Mutations in a helical minibinder directed at a bacterial nuclear pore complex subunit

The binder covers a largely helical face of its target, a bacterial protein annotated as a nuclear pore complex subunit. Nonpolar side chains line this face, and the adjoining loops carry aromatic residues and a cluster of acidic ones. The binder has 76 residues and two helices. All structures and effects on binding described here come from prediction, and are presumably reasonable estimates rather than measurements.

Target sequence: MELLKIRGDWKNPSVLFNPNGKLQIWGRSLPENALDTYNPIFKWLDAYKENPSDNTEIDFKLEYFNTTSSKLIYEIFKKFEELKNSGNNLSVKWHYESDDPDMEEEGKLLSNIIKVNIELIAVDEFDFNY

Starting binder sequence: QERSEDELSESEREARFLFQFARLFFFRMVRWFGKIIKRYIKENGGDSEFLRELREEFRKEMLREFLAILEELLRQ

The two are predicted to dock like this:
Amino acid sequence: MELLKIRGDWKNPSVLFNPNGKLQIWGRSLPENALDTYNPIFKWLDAYKENPSDNTEIDFKLEYFNTTSSKLIYEIFKKFEELKNSGNNLSVKWHYESDDPDMEEEGKLLSNIIKVNIELIAVDEFDFNY
Amino acid sequence: QERSEDELSESEREARFLFQFARLFFFRMVRWFGKIIKRYIKENGGDSEFLRELREEFRKEMLREFLAILEELLRQ
């Protein structure tokens, strides 16, 4: 399967999902059409789970996401839970800025409700283009 | 694992995630838009085209989130 590479902008997240199991999503998510933004991600993950890499690591580095995005992010985590339940060695890293306790709490809540190991990683400040 | 209870608790867990998110929307959005505006002015000196687009998006997100919260309160 092919690499999923989506260049984000100030409203849409950047995505780099490698079939070797290195998955990254970063930036911001307040899309005009949330399904258009997230459907390629869902499609890629559904295909990936049919023949995944032995080890999967997903890094979440979102400085902001809106309510519509939060529903779709939850669905992404449900797909990771399915992947872990099928036996994949899955590592999930939720990055948040040190002065953003609300983003930290969202990661903690996800860790409590999605049954995968989620590592919460504080950073001083994300360094994205724009 | 709590399988059949998980189905009911899964729907409830999703709702709790979304409720917590919605309850904090104002502070999260103001914090983030404030950061973006400050960063942009520092780097670009206040270019009016992007700032105008950013103000419009702030207004849209404020309305979108307000309506989402209002719908939730009316459901309670």

Mutations always refer to the binder. Each candidate is built on and compared with the current lead, the best design so far, which is initially the starting sequence.

Candidate 1. F50Y+E61L alters two positions in the second helix. Phe50 has no stable contact with the target, while Glu61 lies against target Leu30 and Asn66 and hydrogen-bonds to the latter. Placed in the current lead, the pair leaves predicted binding about where it was and is not kept. Tyr50 makes no lasting contact either, and Leu61 rests on target Trp10 and Leu30. Nonpolar packing may offset the lost hydrogen bond and a lost salt bridge from binder Lys60 to target Glu32.

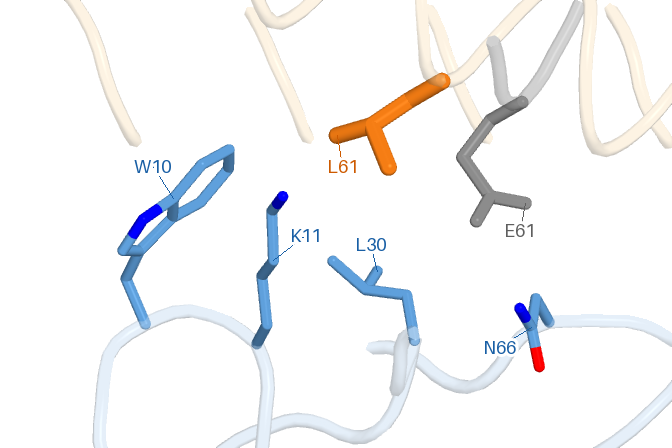
E61L near target Trp10, Lys11, Leu30 and Asn66, with the old side chain in gray, the new one in orange and target residues in blue. Each close-up shows one of several predicted models, with close polar atoms joined by dashes; the text goes by what most predictions agree on, which may be fewer bonds.

Candidate 2. F21E+K60Y replaces a first-helix ring that touches target Phe65, Asn66, Thr67, Ser70 and Glu106, and a lysine that pairs with target Glu32 close to target Lys11. In summary, the prediction is a roughly neutral change, and the lead stands. Glu21 packs only against target Ser70 and sits near the like-charged target Glu106, while Tyr60 contacts and hydrogen-bonds to target Glu32. The large ring seems dispensable, although a new salt bridge from binder Glu61 to target Lys11 could mask some cost.

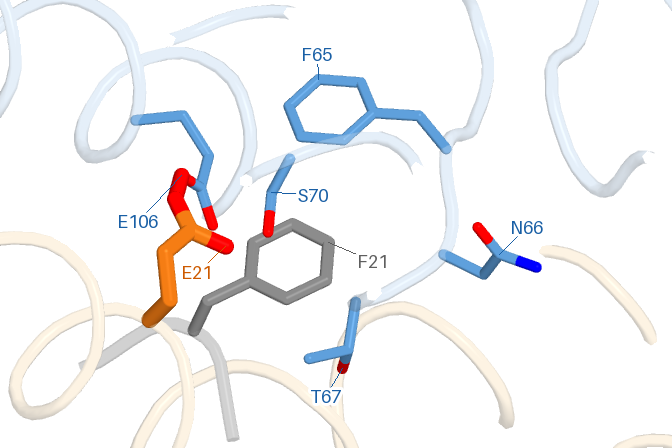
F21E with target Phe65, Asn66, Thr67, Ser70 and Glu106.

Candidate 3. R13Q+E61K removes a first-helix arginine that lies on target Ile113 and hydrogen-bonds to its backbone, and reverses the charge of Glu61 beside target Leu30 and Asn66. The modelled effect on binding is unfavorable. The candidate cannot be placed reliably on the target, so its contacts are unknown. A lysine near target Lys11 might be repelled, but either mutation could be responsible.

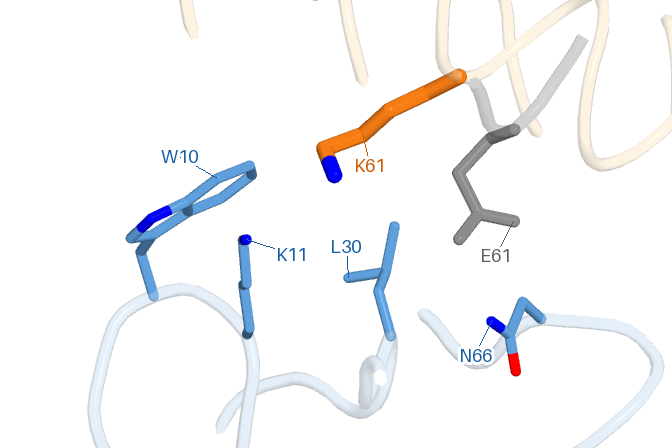
E61K with target Trp10, Lys11, Leu30 and Asn66.

Candidate 4. M29Y+F50I changes Met29, which rests on target Tyr64 from the first helix, and Phe50, which has no regular target partner. According to the prediction, this variant binds much as the current lead does, and it is set aside. Tyr29 keeps the contact with target Tyr64, and Ile50 adds none, suggesting that both sites tolerate other hydrophobic shapes. Binder Leu54 leaves target Trp10 without evident penalty.

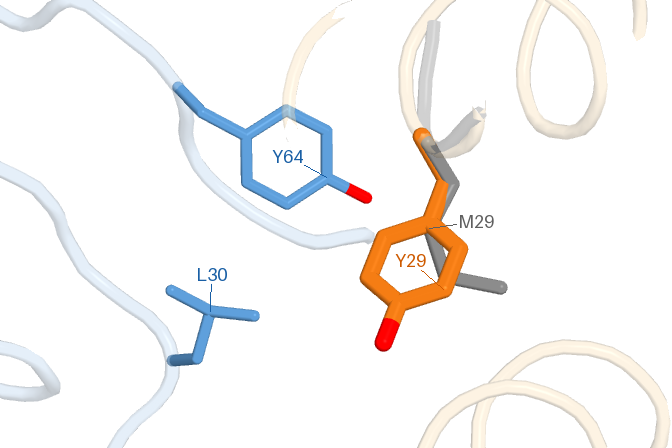
M29Y with target Leu30 and Tyr64.

Candidate 5. K35A+L54Y removes the salt bridge from first-helix Lys35 to target Glu97 and enlarges second-helix Leu54, which touches target Trp10. Following these mutations, predicted binding is reduced. No dependable binding arrangement emerges. Alanine cannot complement the target's acidic loop, and tyrosine may crowd the tryptophan, but the two effects cannot be separated.

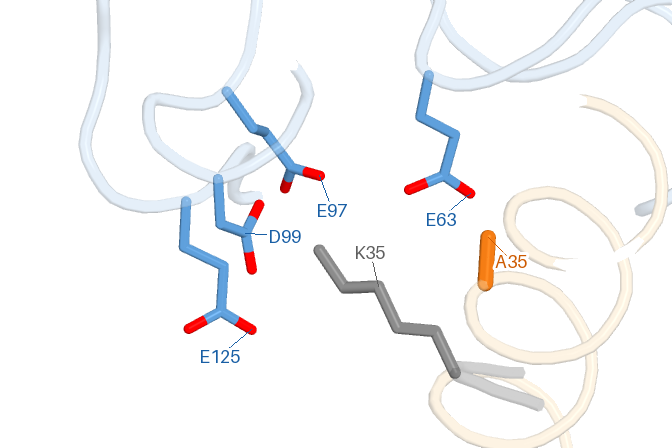
K35A with target Glu63, Glu97, Asp99 and Glu125.

Candidate 6. K35A+R39W pairs the same alanine with a change one helical turn along. Lys35 bridges to target Glu97, and Arg39 bridges to target Glu63 while lying near the positive target Arg28. The variant's computed binding underperforms the current lead, and its position on the target is uncertain. Losing two positive charges opposite acidic residues is a plausible cause. Both K35A candidates fall behind, which points to a role for the lysine without isolating it.

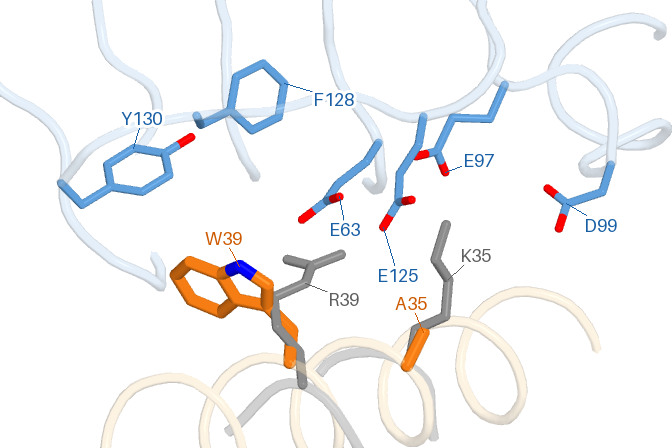
R39W and K35A with target Glu63, Glu97, Asp99, Glu125, Phe128 and Tyr130.

Candidate 7. L18A+R39M shortens Leu18, which lies on target Ser70 and Lys71 from the first helix, and removes the charge that Arg39 offers target Glu63. Introduced into the current lead, the pair shifts predicted binding unfavorably. No trustworthy complex is obtained. Any relief of repulsion from target Arg28 apparently fails to make up for the lost salt bridge, the smaller packing surface, or both.

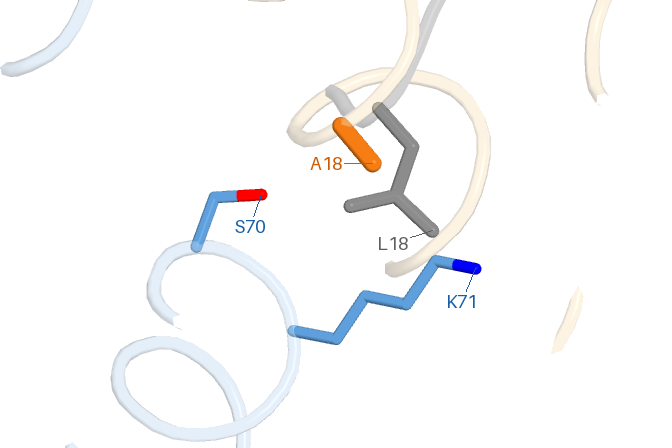
L18A with target Ser70 and Lys71.

Candidate 8. E5Y+F21V changes Glu5, an N-terminal loop residue with no persistent target contact, and Phe21, which spans target Phe65, Asn66, Thr67, Ser70 and Glu106. The pair amounts to a predicted improvement and becomes the current lead. Tyr5 lies across target Leu109, Asn112 and Ile113, while Val21 retains target Phe65 and Ser70. Binder Glu10 gains a hydrogen bond to target Tyr74, and binder Gln20 reaches target Glu106. The tyrosine probably helps by covering more nonpolar surface, and the valine may let the helix settle, though neither is tested alone.

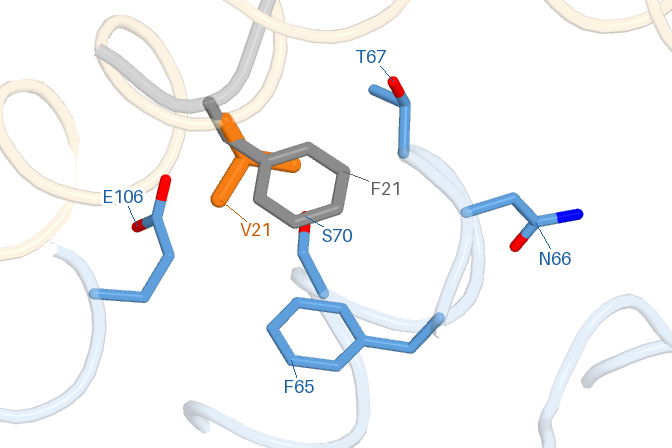
F21V with target Phe65, Asn66, Thr67, Ser70 and Glu106.

Candidate 9. L18A+R64Q trims the leucine on target Ser70 and Lys71 and neutralizes second-helix Arg64. In the new lead, this arginine forms a salt bridge with target Glu32 and a hydrogen bond to the backbone of target Pro31, close to target Lys11. For binding, the computed effect is unfavorable. Neither Ala18 nor Gln64 holds a stable contact. Together with candidate 7, this suggests that alanine is too short at position 18, although the arginine's lost bonds may matter as much.

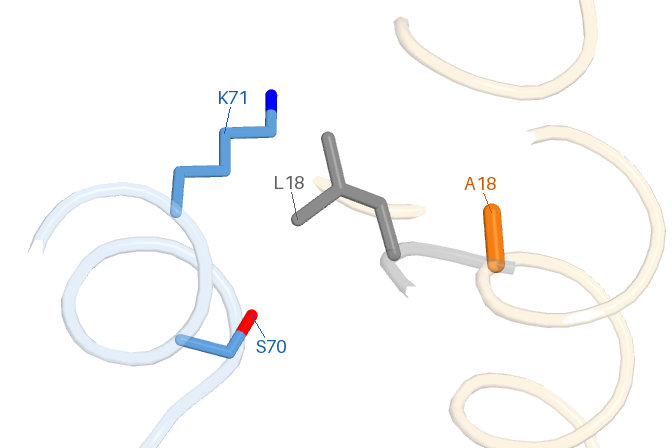
L18A with target Ser70 and Lys71.

Candidate 10. K60S+E65Y alters two charged residues in the second helix. Lys60 pairs with target Glu32, while Glu65 lies against target Asn66 and Thr67 and hydrogen-bonds to both the side chain and backbone of that threonine. By the prediction, the variant binds less well than the current lead. Neither new residue keeps hold of the target, and contacts elsewhere rearrange, with binder Val21 leaving target Phe65. Tyrosine cannot reproduce a carboxylate's paired hydrogen bonds, so the binder may have lost a point of registration.

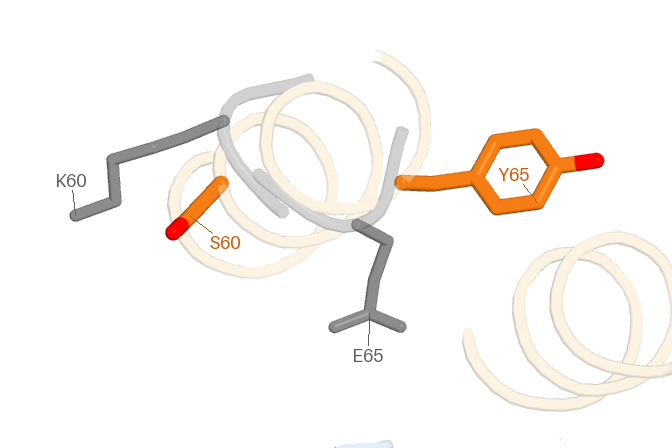
E65Y and K60S, with the lead superimposed on the candidate's pose and no target residue near enough to draw.

Candidate 11. R31N+E57Q neutralizes one charge in each helix. Arg31 forms salt bridges with target Glu97, Asp99 and Asp100 and a hydrogen bond to the backbone of target Asp99. Glu57 touches target Trp10 and pairs with target Lys11, near target Glu32. After these changes, modelled binding is weaker, and the placement of the binder is unresolved. Asparagine lacks the reach and charge to engage the acidic cluster, which is a likely cause, though the lost glutamate may contribute.

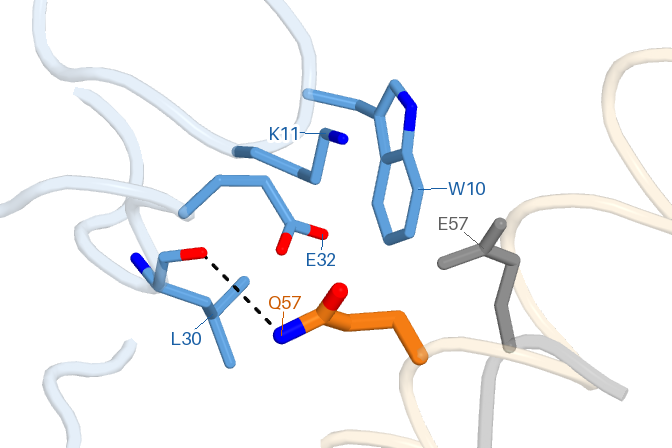
E57Q with target Trp10, Lys11, Leu30 and Glu32.

Candidate 12. R64H+E65M replaces the neighboring residues that bond to target Pro31 and Glu32 (from Arg64) and to target Thr67 (from Glu65). The variant's expected binding falls short of the current lead, and no convincing pose is found. Histidine is shorter than arginine and mostly uncharged, and methionine is a poor hydrogen-bond acceptor, so both polar attachments are probably compromised.

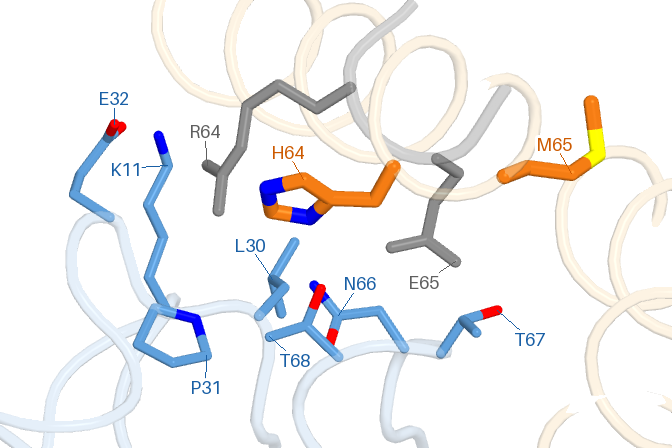
R64H and E65M superimposed on the lead's pose, with target Lys11, Leu30, Pro31, Glu32, Asn66, Thr67 and Thr68.

Candidate 13. R13D+R64F exchanges two arginines. Arg13 packs and hydrogen-bonds at target Ile113, near target Lys115, and Arg64 holds target Pro31 and Glu32. In the current lead, these mutations move predicted binding in an unfavorable direction. Asp13 still touches target Ile113, and Phe64 meets target Thr68 instead of the arginine's partners. Binder Tyr5 also loses its hold on target Leu109, Asn112 and Ile113. The one new aromatic contact seemingly cannot repay losses on both sides of the interface.

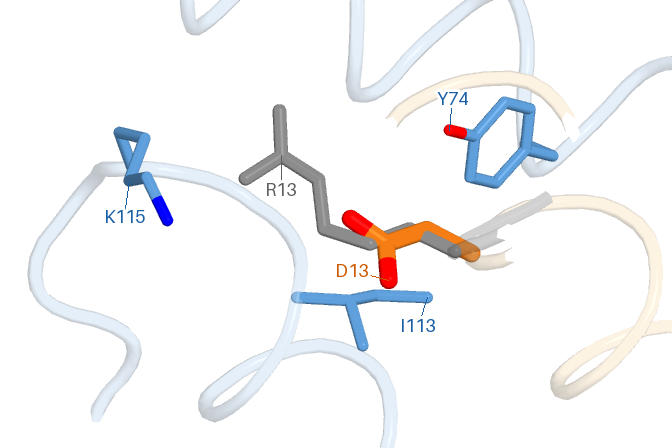
R13D with target Tyr74, Ile113 and Lys115.

Candidate 14. V21I+E65K slightly enlarges the valine on target Phe65 and Ser70 and reverses the charge of the glutamate bonded to target Thr67. The predicted result is a large setback, with no reliable complex to inspect. Lysine cannot accept the threonine's hydrogen bonds and is the likelier cause, since position 21 has accommodated both phenylalanine and valine. A poor fit of isoleucine is not excluded.

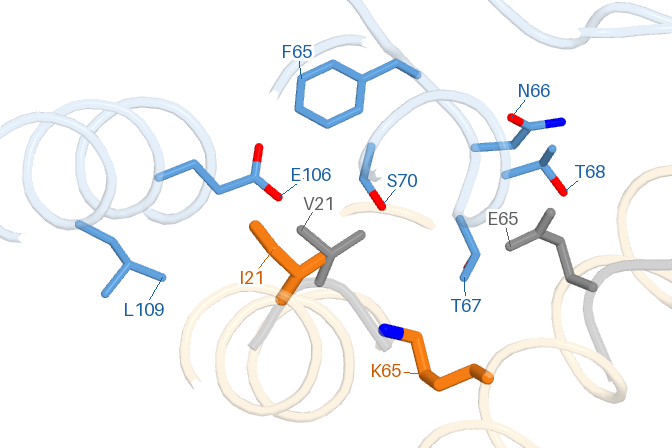
V21I and E65K with target Phe65, Asn66, Thr67, Thr68, Ser70, Glu106 and Leu109.

Candidate 15. F17M+A22F changes two first-helix residues. Phe17 sits among target Phe65, Ser70, Tyr74, Leu109, Leu110 and Ile113, whereas Ala22 only grazes target Thr67. The modelled effect is unfavorable. Neither Met17 nor Phe22 makes a lasting contact, and binder Tyr5 comes off its patch, although binder Arg28 gains a salt bridge to target Glu106. Flexible methionine may fill the hydrophobic site less well than a ring, or the bulk at position 22 may displace the helix.

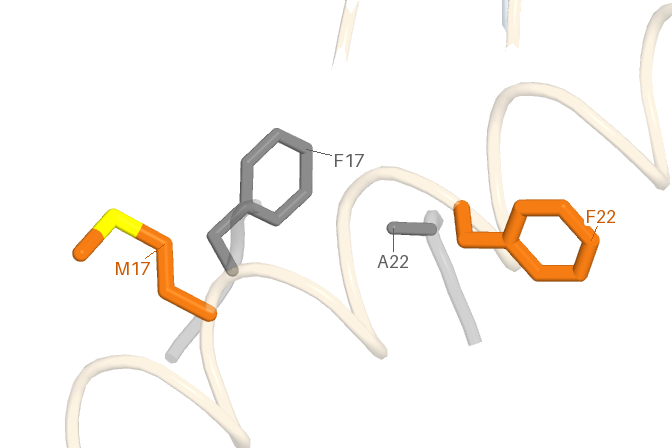
F17M and A22F, with the lead superimposed on the candidate's pose and no target residue within drawing range.

Candidate 16. L24K+I69V changes first-helix Leu24, which rests on target Asp102, and second-helix Ile69, which has no consistent target contact. According to the prediction, the variant binds better than the current lead, which it replaces. Lys24 still lies on target Asp102, Val69 touches target Thr67, and binder Arg28 now packs and forms a salt bridge with target Glu106. A positive side chain plausibly suits this acidic surface better than leucine, although the valine may share the credit.

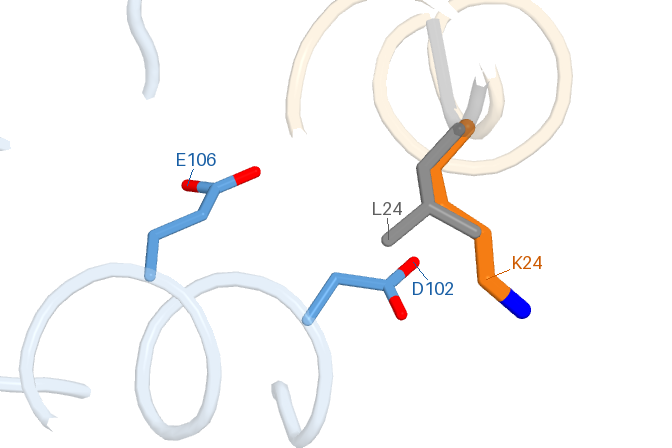
L24K with target Asp102 and Glu106.

Candidate 17. R13K+M29L makes two conservative changes. Arg13 now bridges to target Glu81 as well as packing and hydrogen-bonding at target Ile113, and Met29 rests on target Tyr64. With these mutations, predicted binding is enhanced, and both are kept. Lys13 retains only the packing on target Ile113, Leu29 stays on target Tyr64, and binder Arg16 reaches target Leu109. Binder Glu10 loses its hydrogen bond to target Tyr74, and binder Phe17 leaves target Phe65. These contacts do not readily explain the gain.

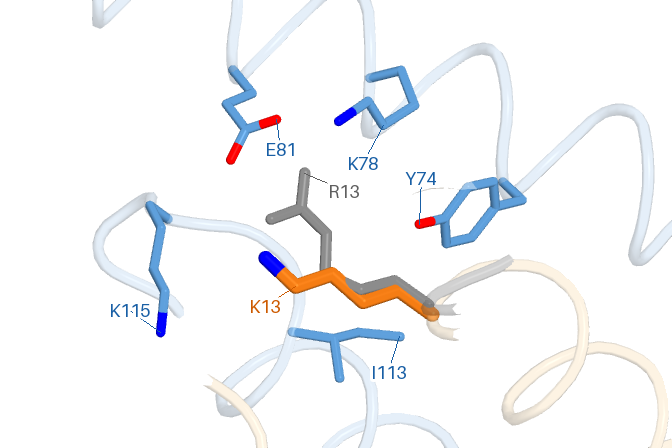
R13K with target Tyr74, Lys78, Glu81, Ile113 and Lys115.

The best design overall is candidate 17, which carries E5Y+R13K+F21V+L24K+M29L+I69V. It is predicted to bind far better than the starting sequence, with a confidently modelled interface.

Final binder sequence: QERSYDELSESEKEARFLFQVARKFFFRLVRWFGKIIKRYIKENGGDSEFLRELREEFRKEMLREFLAVLEELLRQ

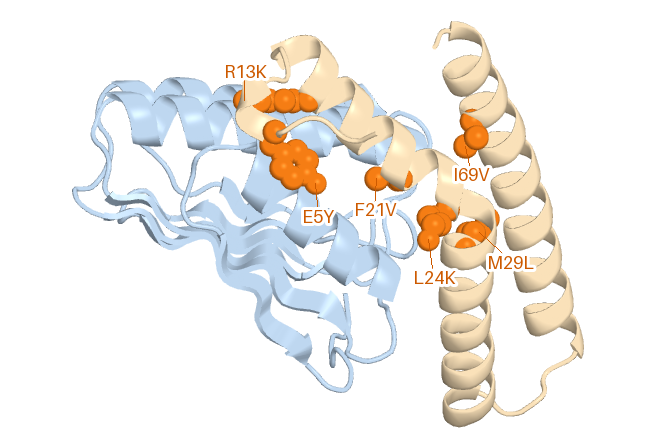
The final complex, with the target in pale blue, the binder in pale orange and side chains that differ from the start as orange spheres.

Because mutations were made in pairs, the preferences at individual positions remain inferences. On the target's helical face, the predictions favor hydrophobic cover: binder Phe17 among target Tyr74, Leu109 and Leu110, binder Leu18 on target Ser70 and Lys71, and binder Tyr5 over target Leu109, Asn112 and Ile113. A compact valine suffices at binder position 21, and leucine at position 29 suits target Tyr64. Binder Trp32 lies on target Arg28, Leu30, Glu63 and Tyr64 in the final model but was never varied.

Opposite the target's acidic residues, the predictions favor long, positive side chains. In the final model, binder Lys24 pairs with target Asp102, Arg28 with target Glu106, Arg31 and Lys35 with the acidic loop around target Glu97 and Asp99, and Arg39 with target Glu63. On the second helix, they favor Arg64 for target Pro31 and Glu32, and Glu65 to accept hydrogen bonds from target Thr67. Binder positions 50 and 60 appear more permissive, and position 61 tolerates leucine.

The changes to avoid are those that accompany weaker predicted binding: removing positive charge at binder positions 13, 31, 35 or 39, shrinking Leu18, replacing the ring at 17 while adding bulk at 22, and substituting Arg64 or Glu65. The largest predicted loss comes with lysine at position 65 alongside isoleucine at 21.